Side-chain changes in a minibinder against ribose 5-phosphate isomerase B

A phenylalanine on a loop, next to a helix bearing glutamate and lysine, was the most distinctive residue of this site on bacterial ribose 5-phosphate isomerase B. The binder was a helical protein of 91 residues. All structures and binding outcomes here were predicted, and none was checked by experiment.

Target sequence: MKVAIGADHAGYELKEEIKKLLKRKEIDFHDFGAHPPLDPEDDYPDFGVKVAEAVAEGAYERGILVCGAGVGMAMTANKVPGIRAAPCYETVTARLCRQHNNSNVLTLGARITDRGLAKKIVEEWLRTEFEGGRHKRRVDKIGQIEKNYGRLT

Starting binder: NNSLSAAIAGLSPEERKRLMEELKKRLIYRLNRYAKEANPKFRKKFERVIKLLKKGGGLDEAEKILEQMMKDGNAEAVIAYAALQKIMALQ

Folding the sequences together gives this model.
């Protein structure tokens, strides 16, 4: 498994903690920023789009994005065709979005979720597989909606 | 992971051509962004790839440039290379 990771200034510290977790689990990753020195005026879509593109093109299997609330990163990533980004604030949501929705990008809110829980969310999300079956049919309908509005996959 | 072969199955020659041109436009847009952020060495290489994509017939040379940039540690070239492979499969 190869992971693309990114954050704005608000998500930087949590991103660095997640990178330590990925290293301990021997998961290959690339950090698309932000990098020090941090810019408190940076814009989360600039990081979100790169991670989303990396996943959508197949260069990385999954993406992890962090901002203040996680919502803006999910909105950003979901604009990239082929991305199914899920903001997760609990381990159950991380499990279900993998099992049922085949999420390929996880987003987190560093100002909302404590670091201990965020690490558990990441661990659950990374170890959980898509269940297929009826869930594939539903995910394919999401893909069809995307195609109908001029997006691929 | 869906394969590109599954995504292009059943496309007419006209649909393939339209898809290839759309993917080229998207890749050029991304390469311009990558060039803007790159150090001068990589920027010049991204700009050369953009030129080759715009002229047509330069896909093999563009691929070689991106492959070398990947070997030189440029992560955005990895993204661009993956996108270029999809375009080349539509030829």
């Amino acid at each position: 498994m190869k992971v693309a990771i990114g954050a704005d200034h608000a998500g930087y510290e949590l991103k660095e903690e997640i990178k330590k977790l990925l290293k301990r689990k021997e998961i290959d990753f690339h950090d698309f920023g932000a990098h020090p020195p941090l810019d408190p005026e940076d814009d989360y879509p600039d990081f979100g789009v790169k991670v989303a593109e990396a996943v959508a093109e197949g260069a990385y299997e999954r993406g992890i994005l962090v901002c203040g609330a996680g919502v803006g990163m999910a909105m950003t990533a979901n604009k990239v065709p082929g991305i199914r980004a899920a903001p997760c604030y609990e381990t159950v949501t991380a499990r279900l979005c993998r099992q049922h929705n085949n999420s390929n990008v996880l987003t987190l809110g560093a100002r909302i979720t404590d670091r201990g829980l965020a690490k558990k969310i990441v661990e659950e999300w990374l170890r959980t597989e898509f269940e297929g079956g009826r869930h594939k049919r539903r995910v394919d309908k999401i893909g069809q909606i995307e195609k109908n509005y001029g997006r691929l996959t | 992971n869906n394969s590109l072969s599954a995504a292009i199955a059943g496309l007419s020659p006209e649909e393939r051509k339209r898809l290839m041109e759309e993917l080229k436009k998207r890749l050029i847009y991304r390469l311009n962004r990558y060039a803007k952020e790159a150090n001068p060495k990589f920027r010049k290489k991204f700009e050369r790839v953009i030129k080759l994509l715009k002229k047509g017939g330069g896909l093999d040379e563009a691929e070689k440039i991106l492959e070398q940039m990947m070997k030189d540690g440029n992560a955005e070239a990895v993204i661009a290379y993956a996108a270029l492979q999809k375009i080349m499969a539509l030829q």

On binder helix 5, A75 lay against target H30 and F32, and I79 against F32, E53 and A54. Binder A82, A83 and K86 gathered around target E57. From binder helix 2, R30 formed salt bridges with target E53 and E57, R33 and Y34 engaged E53, and E37 paired with K50.

1. A83N was predicted to impair binding. The binder's alanine had rested against target E57, and with asparagine the binder could not be placed reliably. A polar amide may have been costly to bury where a methyl group had sat.

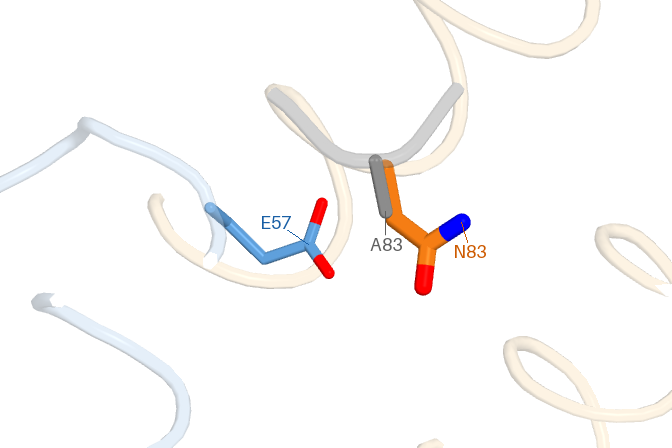
A83N beside target E57, with the old side chain gray, the new one orange and the target's residues blue. Each close-up shows one of several predicted models, with close polar atoms joined by dashes; only those that persist from model to model count as bonds in the text.

2. A83L scored about level with the starting design, so alanine stayed. Leucine still touched target E57, although binder K86 lost its hydrogen bond to the backbone of target A56. Since leucine is about as large as asparagine, polarity seemed a likelier problem here than bulk.

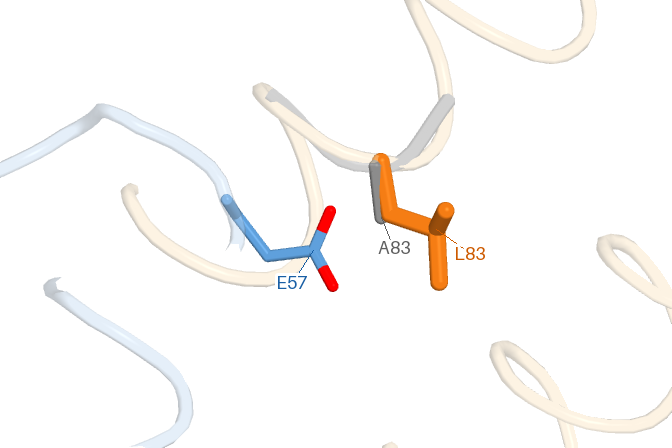
A83L beside target E57.

3. I79Y brought a large predicted loss. The binder's isoleucine had nestled among target F32, E53 and A54, whereas the variant had no dependable binding position. Tyrosine's long, rigid ring and hydroxyl probably fitted poorly between the target's loop and helix.

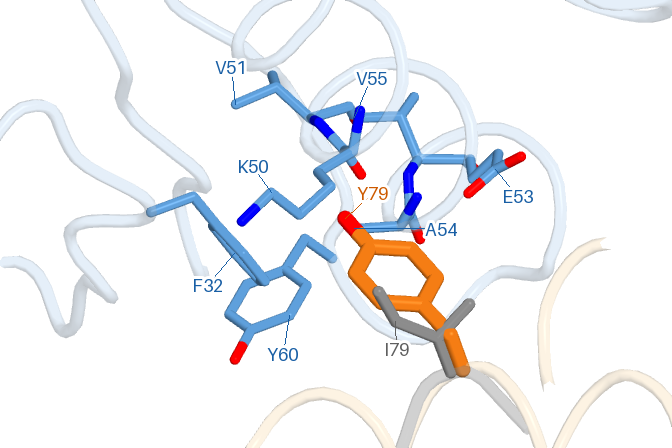
I79Y laid onto the earlier design's pose, with target F32, K50, E53, A54 and Y60.

4. E22I was a better predicted binder and became the running best. Neither side chain at this position on binder helix 2 made lasting contact with the target, so the contacts did not explain the gain.

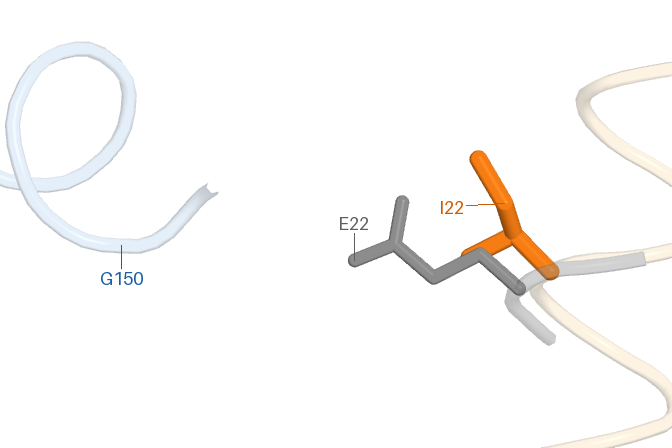
E22I with target G150.

5. I79Y, now added to the design carrying E22I, was expected to reduce affinity sharply. Isoleucine's fit against target F32, E53 and A54 again gave way to an uncertain complex. The same result in both backgrounds strengthened the case that this spot suited a compact aliphatic side chain.

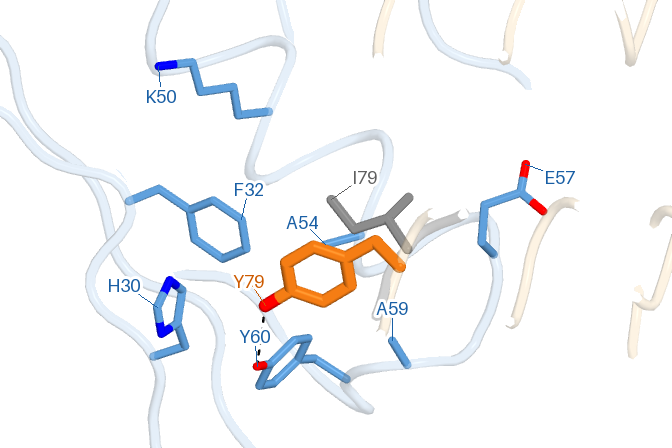
I79Y among target H30, F32, K50, A54, E57 and Y60.

6. E76V left predicted binding about the same and was not kept. The glutamate on binder helix 5 had formed a salt bridge with target K50. Valine instead leaned on F32 and K50, and binder R33 picked up a contact with target V49. The added nonpolar contact may have made up for the lost charge pair.

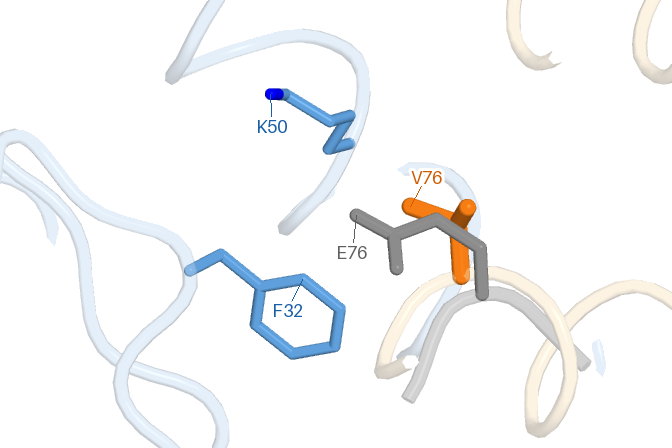
E76V next to target F32 and K50.

7. L4F+M69A scored above the running best, and both changes were carried forward. These positions, on binder helices 1 and 4, had no consistent target contact before or after. Binder R33 came to rest on target V49, but that had also happened with E76V without a gain. The cause remained unclear, and neither change could be credited alone.

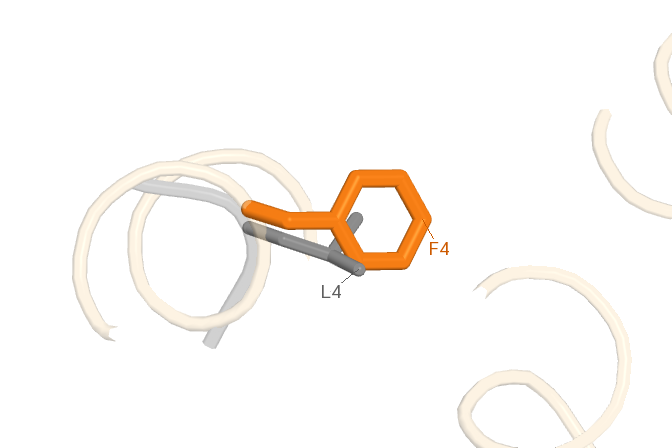
L4F, with no target residue near enough to draw.

8. R30M was predicted to improve binding and joined the running best. Methionine on binder helix 2 gave up arginine's salt bridges to target E53 and E57 but still lay against both residues. New contacts appeared between binder R26 and target P81, binder I79 and target E57, and binder A82 and target A59. Glutamate has a nonpolar stem beneath its charge, and covering those stems with a flexible, uncharged side chain may have let the binder settle more snugly.

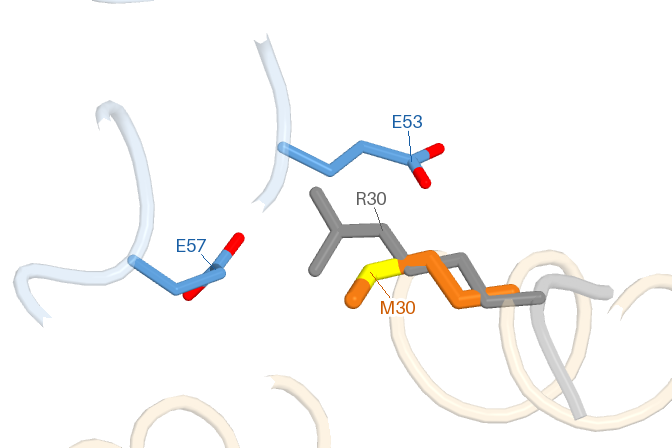
R30M against target E53 and E57.

9. K45R made no real difference to predicted binding, and lysine was retained. The change preserved the positive charge at a position on binder helix 3 where neither residue engaged the target steadily.

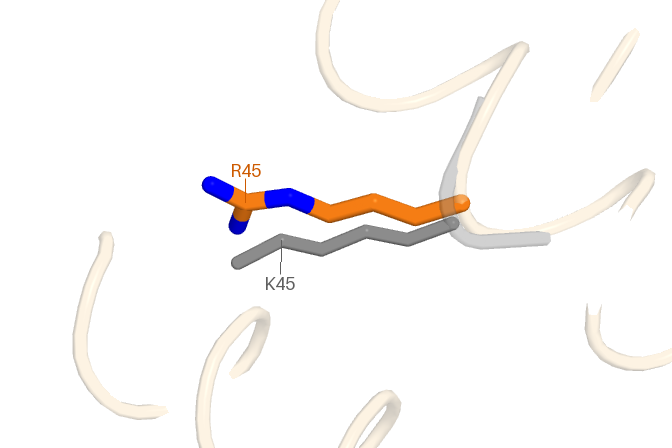
K45R, with no target residue close enough to show.

10. S3A scored on a par with the running best and was left behind. Neither serine nor alanine on binder helix 1 held a target contact. Binder R26 lost touch with target P81, which suggested that this contact was dispensable.

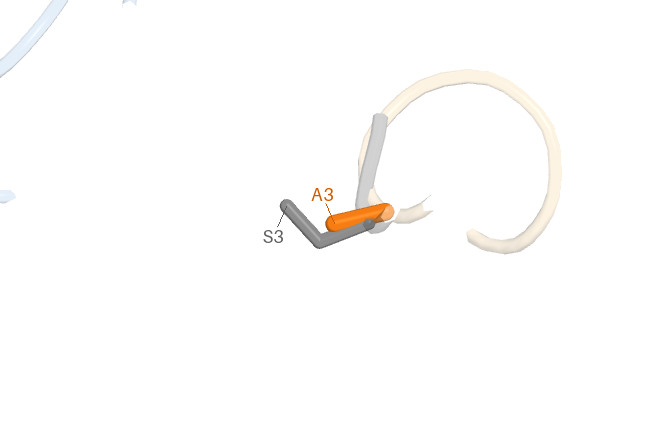
S3A, with no target residue within drawing range.

11. R18E+R26K was a poorer predicted binder. Both positions lay on binder helix 2, where residue 18 had no stable target contact with either charge. At 26, lysine traded arginine's contact with target P81 for a salt bridge to E57. The loss could have come from that trade, from the charge reversal at 18, or from both.

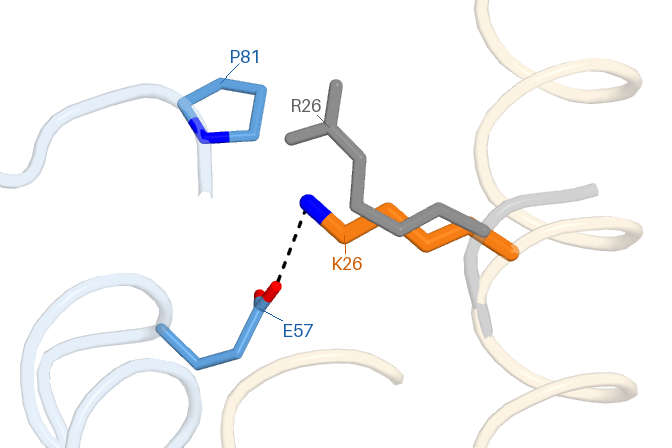
R26K with target E57 and P81.

12. Y34W+E76K scored far below the running best. Binder Y34 had hydrogen-bonded to target E53, and binder E76 had lain along target K50 in a salt bridge. No trustworthy arrangement emerged for the variant. Tryptophan lacks tyrosine's hydroxyl and needs more room, while lysine would bring a positive charge close to K50. Either could have done harm, but their effects were not separated.

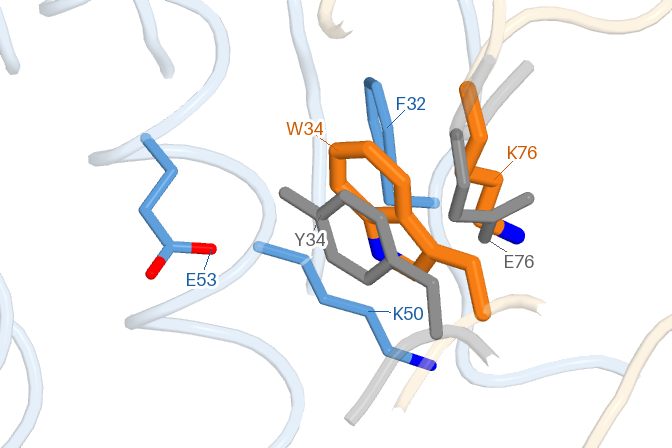
Y34W+E76K with target F32, K50 and E53.

13. M30K+A83H was predicted to impair binding severely. Binder K30 touched target E53 and formed a salt bridge with E57, but no longer lay along E57 as methionine had. Binder H83 kept alanine's contact with E57. Elsewhere, binder R26 and R33 slipped off target P81 and V49, respectively. Extra polarity around E57 was a plausible cause, in line with A83N and R30M, though neither change could be blamed alone.

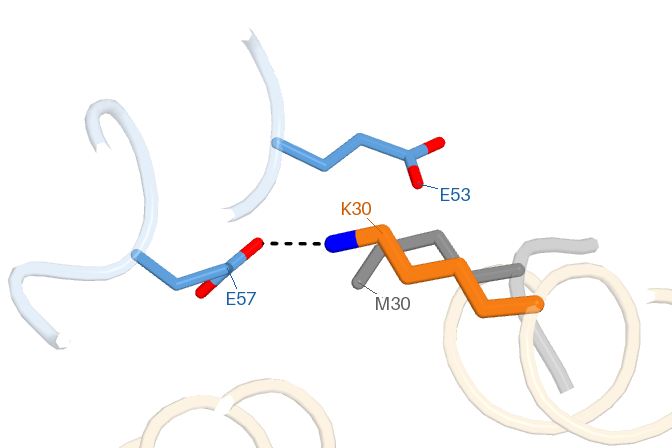
M30K beside target E53 and E57.

14. E37Y gave a predicted loss. The glutamate on binder helix 2 had paired with target K50, and tyrosine found no steady partner. Binder R26 also parted from target P81, and binder M30 from target E57. The salt bridge may therefore have helped to hold the whole helix in place.

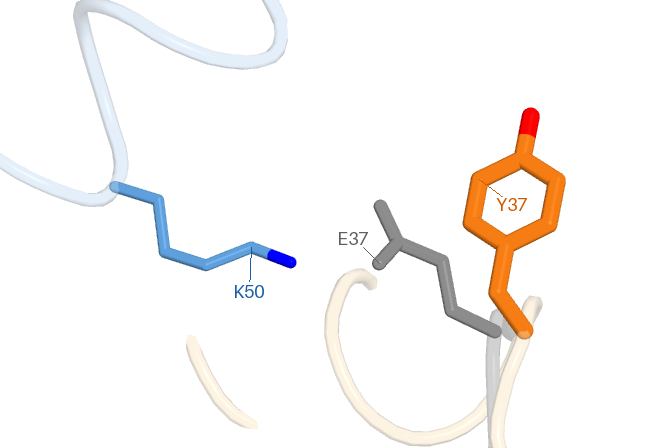
E37Y near target K50.

15. A75E was expected to reduce affinity, so the running best stood. Glutamate kept alanine's contacts with target H30 and F32 and added a hydrogen bond to H30, while binder R26 gained a salt bridge to target E57. These contacts alone did not account for the loss. Stripping water from a carboxylate beside F32 may have cost more than the new bonds returned.

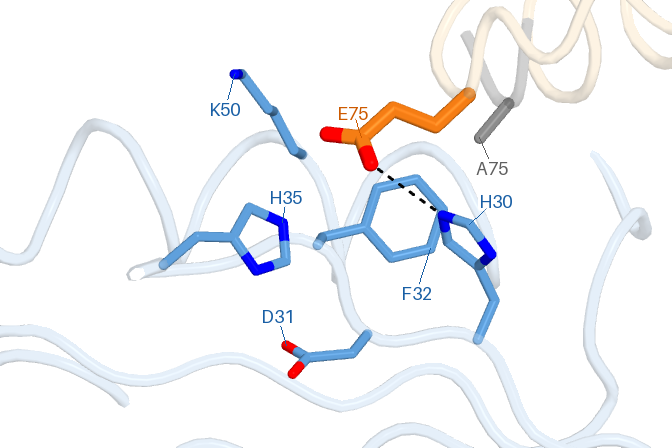
A75E with target H30, D31, F32, H35 and K50.

The overall best design was L4F+E22I+R30M+M69A. It was a far better predicted binder than the start, with a confidently modelled interface.

Final binder: NNSFSAAIAGLSPEERKRLMEILKKRLIYMLNRYAKEANPKFRKKFERVIKLLKKGGGLDEAEKILEQAMKDGNAEAVIAYAALQKIMALQ

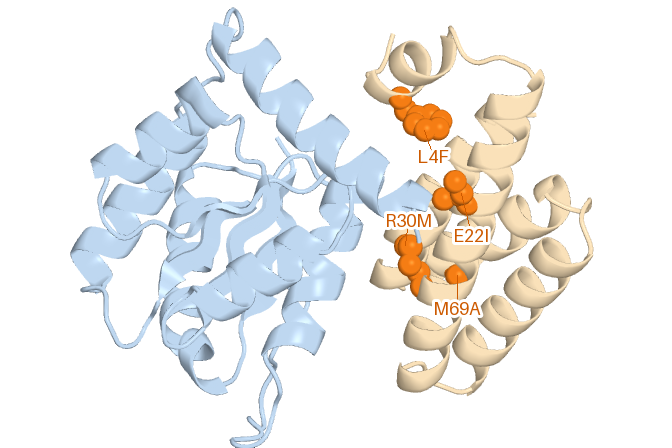
The whole final complex, with the target pale blue, the binder pale orange and the side chains that differ from the start as orange spheres.

On binder helix 5, the predictions favored a nonpolar face: isoleucine at 79 against target F32 and the neighboring helix, alanine at 75 against H30 and F32, and alanine or leucine at 83 against E57. Binder A82 and K86 completed this face but were never varied. Position 76, facing target K50, accepted glutamate or valine.

On binder helix 2, they favored methionine over arginine at 30, lying across target E53 and E57, and glutamate at 37 to pair with K50. Binder R33 and Y34 supplied polar bonds to E53, although neither was tested alone. The changes kept at 4, 22 and 69 offered no clear interface rule.

The predictions argued against tyrosine at binder positions 79 or 37, glutamate at 75 and asparagine at 83, and against the pairs R18E+R26K, Y34W+E76K and M30K+A83H. Around target E57 in particular, they favored nonpolar contact, and no variant that added a salt bridge to that residue scored above the running best.